Binder design against an archaeal GxxExxY protein

The target is a GxxExxY protein from Archaea.

Target sequence: MAEHDLYPDIKVWLEKYLRDKYKGYQIETTFETHKRALDMVLRERNIRLEEAIDLSIKIDILGILKRKEAIRLVFIEVKDKPLTLKDLGQLWGYTQLINPLESFLLSSSGLGSLSHILNVLKREDLLRYGRKMERFMKVAKWDIKRKCIDYSTLVPKL

Starting minibinder sequence: MSEVLKEVSKALDVLSKSSDLDPELNKWFVKQVKIVLKRIDRILKKGLDSEKLEELGKILKAMNENFEKMIEVAKKLEEEEEEEEEEEEES

In silico complex, binder last:
Amino acid sequence: MAEHDLYPDIKVWLEKYLRDKYKGYQIETTFETHKRALDMVLRERNIRLEEAIDLSIKIDILGILKRKEAIRLVFIEVKDKPLTLKDLGQLWGYTQLINPLESFLLSSSGLGSLSHILNVLKREDLLRYGRKMERFMKVAKWDIKRKCIDYSTLVPKL
Amino acid sequence: MSEVLKEVSKALDVLSKSSDLDPELNKWFVKQVKIVLKRIDRILKKGLDSEKLEELGKILKAMNENFEKMIEVAKKLEEEEEEEEEEEEES
Repeated sequence: MAEHDLYPDIKVWLEKYLRDKYKGYQIETTFETHKRALDMVLRERNIRLEEAIDLSIKIDILGILKRKEAIRLVFIEVKDKPLTLKDLGQLWGYTQLINPLESFLLSSSGLGSLSHILNVLKREDLLRYGRKMERFMKVAKWDIKRKCIDYSTLVPKL
Repeated sequence: MSEVLKEVSKALDVLSKSSDLDPELNKWFVKQVKIVLKRIDRILKKGLDSEKLEELGKILKAMNENFEKMIEVAKKLEEEEEEEEEEEEES
């Protein structure tokens, strides 16, 4: 199954996840940001985010949460191959630059060598982000059949 | 200003020391540093805003520290692979 074939189901899961977790927000999810720059997608929705101006970054799946004048973002990067340190590094950079509310790195083939790094070498510190390093990226296997993340693989644990 | 430039200089130093270890991580880190430099240029064109420059310095500091951690992990993985290859040859 090709990577982009996963997007519709992950988008649906993310929409439900965000509605359940963030009461009182208007929720939109999209994978337009896979092919189009984040800045452009936000501008079409009349969202001005200074951190994204003139950036041609692309995110496989984007969540947008609105409440009055507050805007929050959620990132998901999706792979169809086992995850690697490079995959983490790529998403981490964008995550630190934009500081989304949540950032997910998912693979239908599982954590791969990242499992060893995070769980055996105990390097969950690589997932930290935020202006005070107060947030954690989330890494998990995507369960194609159940159309949700495999919580038994989730790092860091809930 | 000087804090931002210090962190830019550190990013270049880290890149020069790690360029042979993991070219793919280096490539992505360079891209991320370029994004920060573009933001610095945009801020300076609108006039000096020390608060925004200070914030960018903190972002770059975190990027430098995270990249150093990733390179440390990459080194450890290579050492583990070399040890496994040596054990297989001995058996």

All structures and binding changes described here come from computer predictions, and none has been measured.

1. The starting binder is the first parent, the design to beat. In its third helix, Ala62 rests against target Gln96, Lys69 pairs with target Asp125 and touches Leu126, and Glu72 pairs with target Arg123. What does A62N + K69Y + E72Q do? Prediction: The design is strongly disfavored by the calculation, and the parent stays. The binder cannot be placed reliably on the target, so there are no contacts to show which change is responsible.

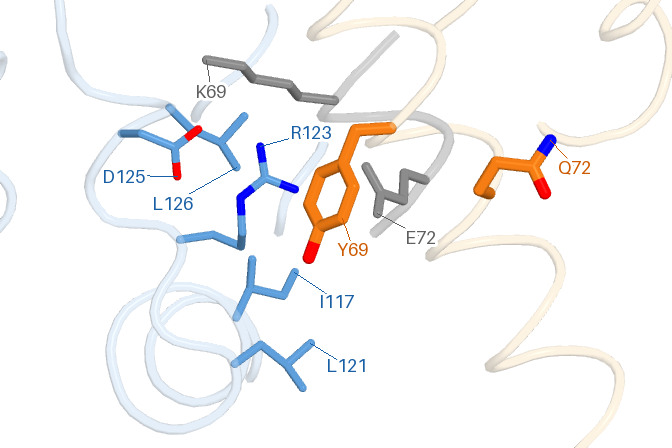
K69Y and E72Q near target Arg123, Asp125 and Leu126, with old side chains in gray, new ones in orange and target residues in blue. Throughout, dashed lines are the polar contacts of just the one model drawn; some don't hold up in repeat predictions, and the text doesn't count them.

2. Also in helix 3, Ile59 touches target Arg131, Met63 lies against target Trp92, and Met70 covers target Leu85, Leu88 and Gly89. How does I59W + M63I + M70N fare? Prediction: Computed binding goes down sharply, and the parent is kept. No trustworthy bound arrangement emerges. Polar asparagine may be a poor partner for the target's leucines, though the other changes could also contribute.

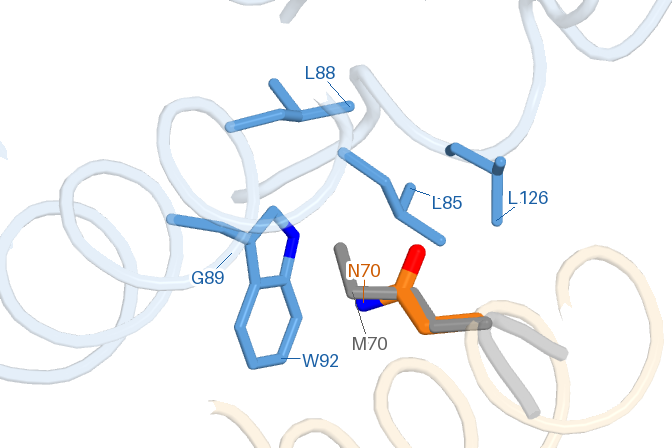
M70N with target Leu85, Leu88, Gly89 and Trp92.

3. Binder Met63 and Asn66 both touch target Trp92, and Asn66 hydrogen-bonds to the backbone of target Leu126. What follows from M63F + N66Q? Prediction: The pair is predicted to be neutral and is not adopted. Phe63 adds contact with target Gln96 and Leu97, while Gln66 keeps the hydrogen bond and also leans on Leu126. Binder Trp28 shifts and Gln32 loses its hold on target Gly89 and Gly93, which may offset those gains.

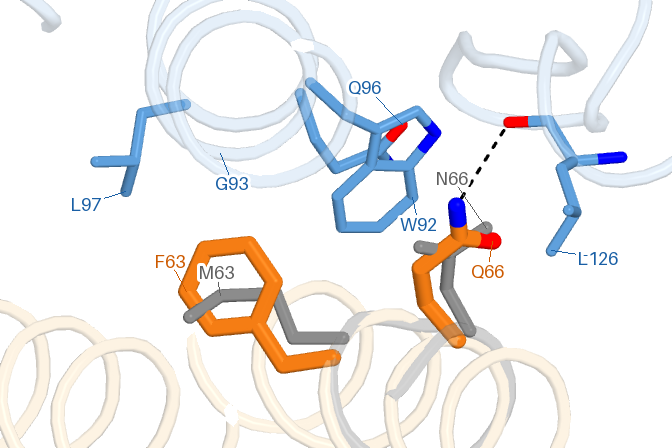
M63F and N66Q with target Trp92, Gln96, Leu97 and Leu126.

4. In helix 2, Trp28 lies against target Lys86 and Gln90, while Arg42 touches target Ile53 and hydrogen-bonds to its backbone. Asn66 meets target Trp92 and Leu126. What is the effect of W28T + R42Y + N66Q? Prediction: These changes are predicted to improve binding, and all three pass into the new parent. Thr28 touches only Gln90, Tyr42 rests on Ile53 without the hydrogen bond, and Gln66 behaves as in design 3. Removing a bulky ring may let helix 2 settle, and tyrosine may suit the nonpolar isoleucine, but neither change is tested alone.

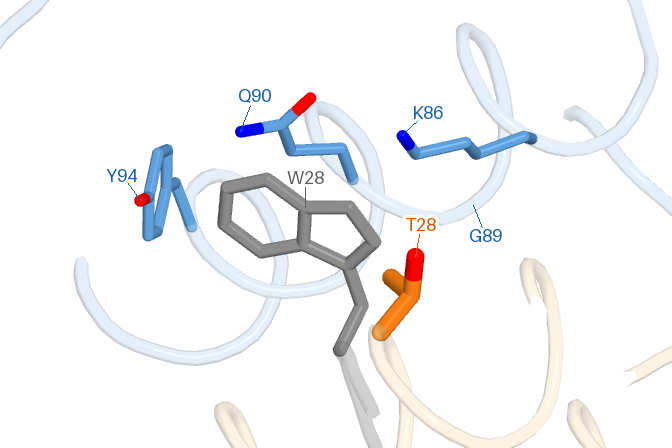
W28T with target Lys86, Gly89, Gln90 and Tyr94.

5. Binder Arg39 touches target Glu51 and Leu97 and hydrogen-bonds to the Glu51 backbone. Lys69 pairs with target Asp125, and Leu77 meets target Ile117. Where does R39A + K69A + L77F lead? Prediction: Computed binding is essentially unchanged, so the parent remains. Ala39 touches target Leu55, Ala69 only grazes Arg123 and Leu126, and Phe77 moves to Ser113 and His116. The lost polar contacts appear dispensable, unless gains such as a salt bridge from binder Glu24 to target Lys86 compensate.

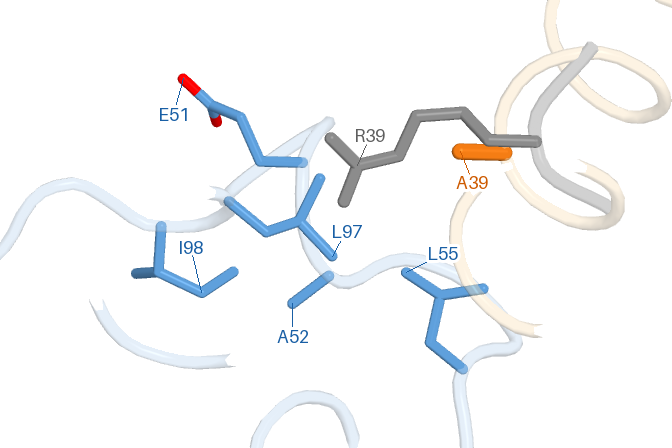
R39A with target Glu51, Leu55 and Leu97.

6. At opposite edges of the interface, binder Glu24 touches target Lys86 and binder Glu80 hydrogen-bonds to target His116. What does E24D + E80F do? Prediction: The calculation shows no real preference, and the parent stands. Asp24 still reaches Lys86, and Phe80 lies against His116. Ring contact may substitute for the hydrogen bond, or these edges may simply contribute little.

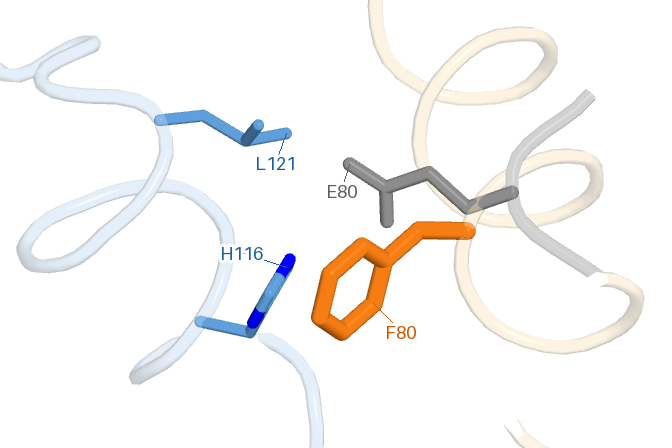
E80F with target His116 and Leu121.

7. Binder Leu25 brushes target Leu85, Lys69 meets target Asp125 and Leu126, and Met70 covers target Leu85, Leu88 and Gly89. How does L25A + K69N + M70Y compare? Prediction: The predicted effect is negative, and the changes are dropped. Ala25 makes no lasting contact, and Asn69 trades the salt bridge for a hydrogen bond to target Arg123. Tyr70 reaches Leu126 and hydrogen-bonds to the Gly89 backbone but loses Leu88. Poorer nonpolar coverage of the target's leucines is a possible cause.

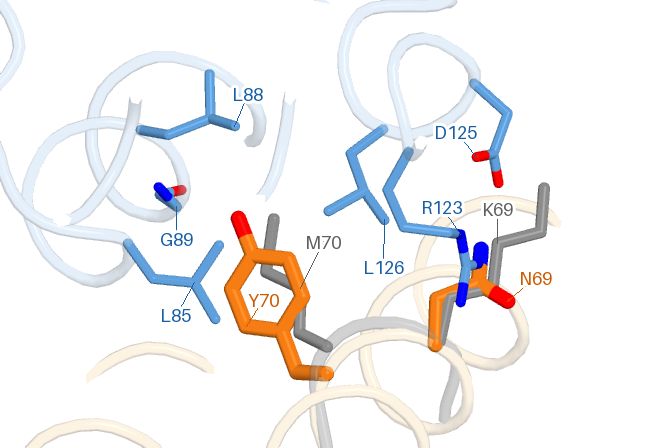
M70Y and K69N with target Leu85, Leu88, Gly89, Arg123 and Asp125.

8. Binder Arg39 meets target Glu51 and Leu97, Met63 touches target Trp92, and Val73 sits against target Ile117 and Arg123. What comes of R39W + M63I + V73Y? Prediction: The combination is predicted to be strongly deleterious, leaving the parent in place. Trp39 lies on target Glu50 and Glu51 without the backbone hydrogen bond, while Ile63 and Tyr73 keep their old partners. Binder Glu72 and Lys76 lose target Arg123 and Leu121, but they do so in the neutral design 6 too. The contacts do not explain so large a drop.

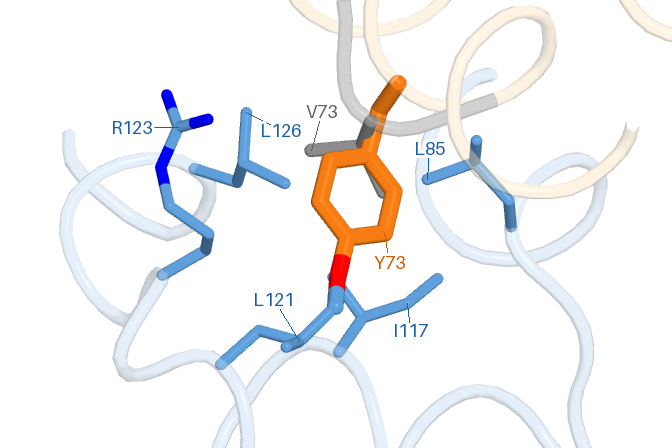
V73Y with target Ile117, Leu121 and Arg123.

9. In the middle of helix 2, Gln32 hydrogen-bonds to the backbone of target Gly89 and touches Gly93, while Ile35 meets target Leu55 and Leu97. What happens with Q32L + I35L? Prediction: The pair is favored by the calculation and joins the parent. Leu32 covers Gly93 and Tyr94, and Leu35 covers Tyr94 and Leu97. Binder Lys38 and Arg39 also gain backbone hydrogen bonds, to target Asp54 and to Glu50 and Ile53, respectively. Glycine leaves the target helix exposed beside an aromatic ring, a surface that plausibly suits leucine, though the credit belongs to the pair.

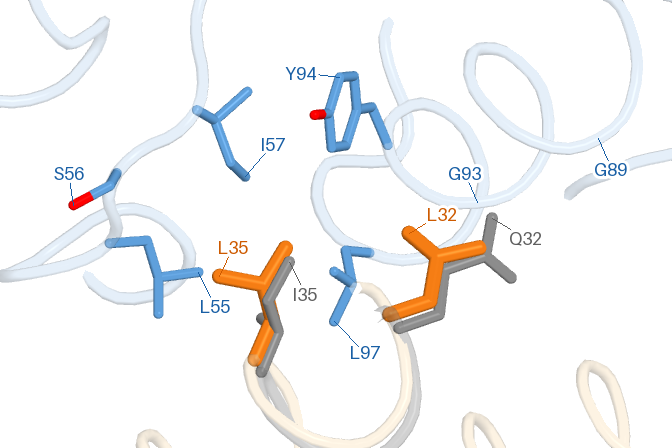
I35L and Q32L with target Leu55, Gly93, Tyr94 and Leu97.

10. Ser16, in helix 1, has no regular partner on the target, and binder Glu24 touches target Lys86. What does S16A + E24D do? Prediction: Computed binding holds level, and the parent is retained. Ala16 stays out of the interface and Asp24 keeps the Lys86 contact. As in design 6, the length of this acidic side chain seems unimportant.

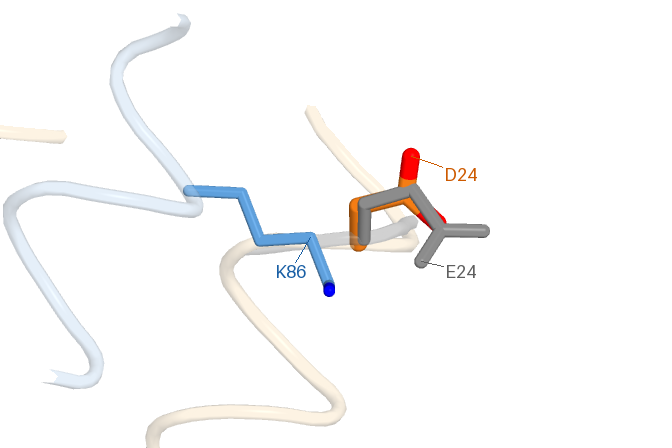
E24D with target Lys86.

11. Neither Ser16 nor Ser18 of helix 1 engages the target. How does S16A + S18V fare? Prediction: The result is predicted to be neutral, and neither change is kept. Both new side chains remain away from the target, which probably explains it. Binder Glu72 regains its salt bridge with target Arg123, without evident benefit.

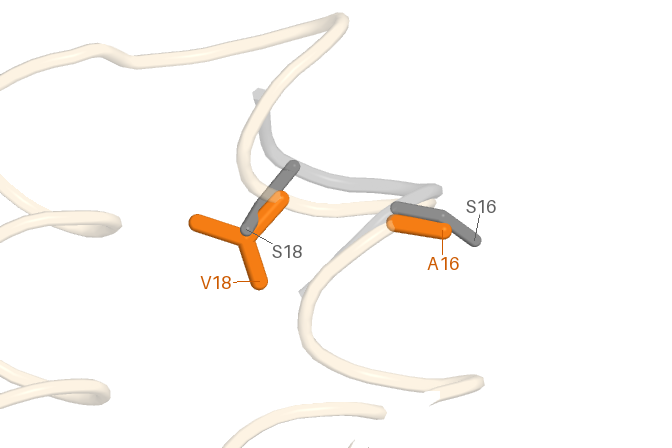
S16A and S18V, with no target residue near enough to draw.

12. Binder Lys38 hydrogen-bonds to the target Asp54 backbone and touches Leu55. Ile59 now lies against target Leu97, and Ala62 against target Gln96. What is the effect of K38Y + I59Q + A62W? Prediction: These changes are predicted to impair binding severely and are discarded. Tyr38 just skims Leu55, Gln59 leaves Leu97 for faint contact with Gln96 and Arg131, and Trp62 lies along target Arg131, Lys132 and Met133. Binder Met63 and Phe67 lose target Gly93 and Gly89, suggesting that the large ring, the lost isoleucine or both unseat helix 3.

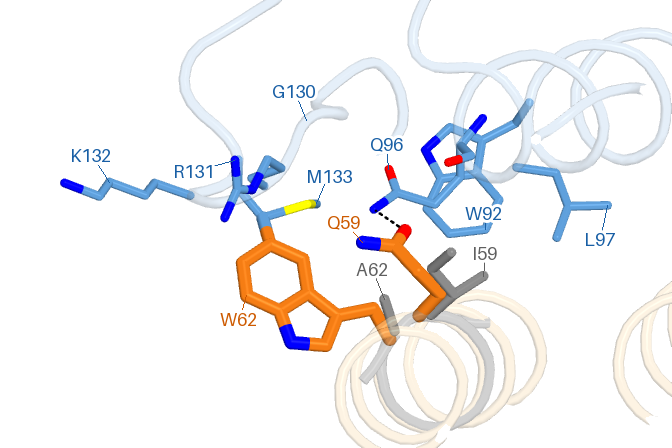
A62W and I59Q with target Gln96, Leu97, Arg131 and Met133.

13. Binder Lys38 again starts against target Asp54 and Leu55, and Ala62 against target Gln96. What about K38Y + A62L? Prediction: Computed binding scarcely moves, and the parent carries on. Tyr38 again only skims Leu55, while Leu62 reaches target Met133. Because K38Y is tolerated here, the drop in design 12 more likely comes from I59Q, A62W or both.

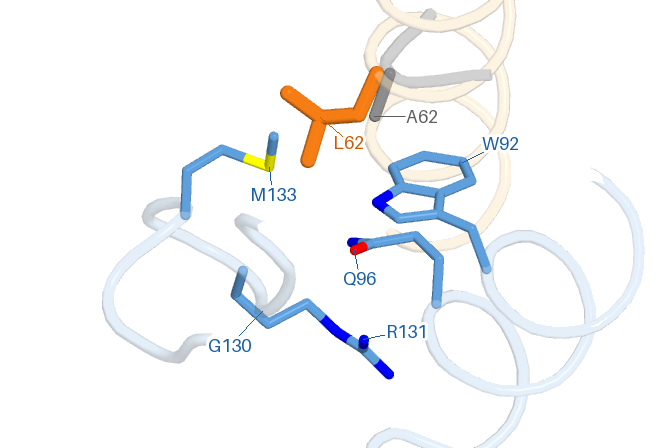
A62L with target Gln96, Arg131 and Met133.

14. Along helix 3, Lys69 meets target Asp125 and Leu126, Met70 covers target Leu85, Leu88 and Gly89, and Lys76 touches target Leu121. What does K69L + M70F + K76Q do? Prediction: The predicted effect is negligible, so the parent is unchanged. Leu69 keeps Leu126 but gives up the salt bridge, and Gln76 keeps Leu121. Phe70 retains methionine's partners and adds Trp92 and Leu126. Compared with designs 2 and 7, this suggests that position 70 prefers a wholly nonpolar side chain.

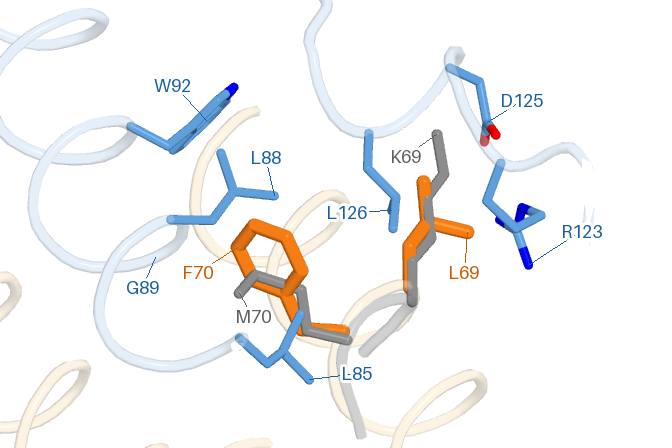
M70F and K69L with target Leu85, Leu88, Trp92, Asp125 and Leu126.

15. Binder Thr28 touches target Gln90, Met63 now spans target Trp92, Gly93 and Leu97, and binder Glu86 lies outside the interface. Where does T28I + M63F + E86G lead? Prediction: The design is neither favored nor disfavored, and the parent stays. Ile28 adds contact with target Lys86, Phe63 exchanges Leu97 for Gln96, and Gly86 remains unengaged. Positions 28 and 63 appear to accept these nonpolar alternatives without profiting from them.

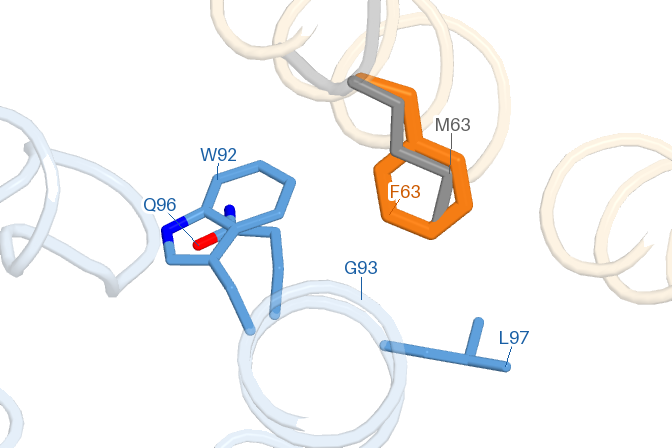
M63F with target Trp92, Gly93, Gln96 and Leu97.

16. Binder Lys52 forms a salt bridge with target Glu50, and Met63 spans target Trp92, Gly93 and Leu97. How does K52R + M63W compare? Prediction: Computed binding goes down, and the parent is kept. Arg52 preserves the salt bridge. Trp63 adds contact with Gln96 and a hydrogen bond to the Gly93 backbone, but binder Leu35 loses target Leu97. Tryptophan may crowd the neighboring helix, although its effect is not isolated.

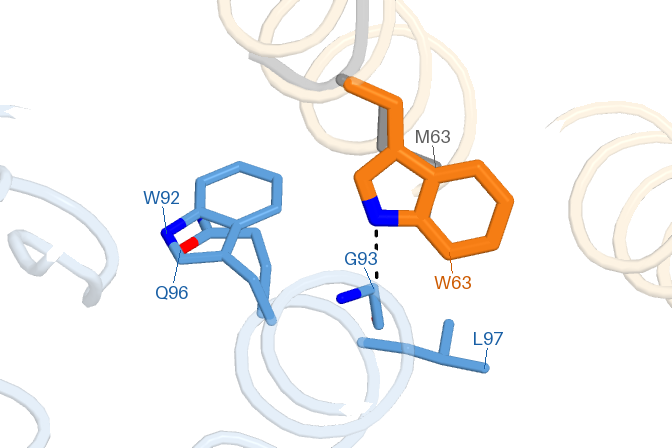
M63W with target Trp92, Gly93, Gln96 and Leu97.

The best overall is design 9, which carries W28T + Q32L + I35L + R42Y + N66Q. It has a confidently modelled interface and is predicted to bind far better than the starting binder.

Final sequence: MSEVLKEVSKALDVLSKSSDLDPELNKTFVKLVKLVLKRIDYILKKGLDSEKLEELGKILKAMNEQFEKMIEVAKKLEEEEEEEEEEEEES

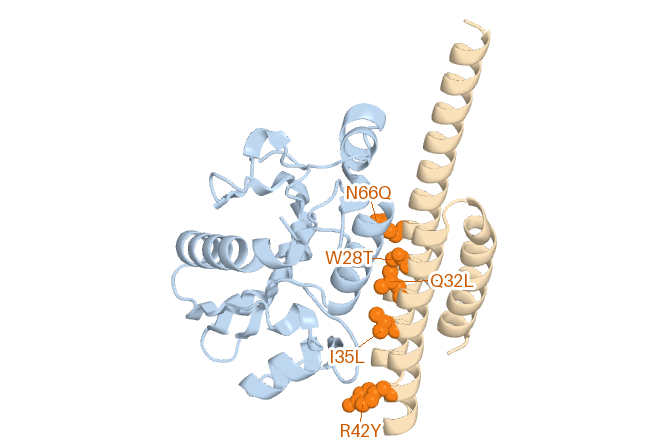
The final complex, with the target in pale blue, the binder in pale orange and the changed side chains as orange spheres.

The predictions favor a binder that lays nonpolar side chains from helices 2 and 3 over the target helix running from Leu85 to Leu97. On the binder, this means leucines at 32 and 35 around target Tyr94, isoleucine at 59 against Leu97, and methionine or phenylalanine at 63 and 70, facing Trp92 and the Leu85 and Leu88 patch. Threonine at 28, tyrosine at 42 and glutamine at 66 are favored as a group, with Gln66 hydrogen-bonding to the target Leu126 backbone. The salt bridges from binder positions 69 and 72 appear optional, and the changes tried at 16, 18, 24 and 80 make little computed difference.

The calculations argue against tryptophan at 39, 59, 62 or 63, isoleucine at 63, tyrosine at 73, and polar groups at 59 or 70. Each appears only alongside other changes, so these cautions are inferences. Overall, they favor a close nonpolar fit over added bulk.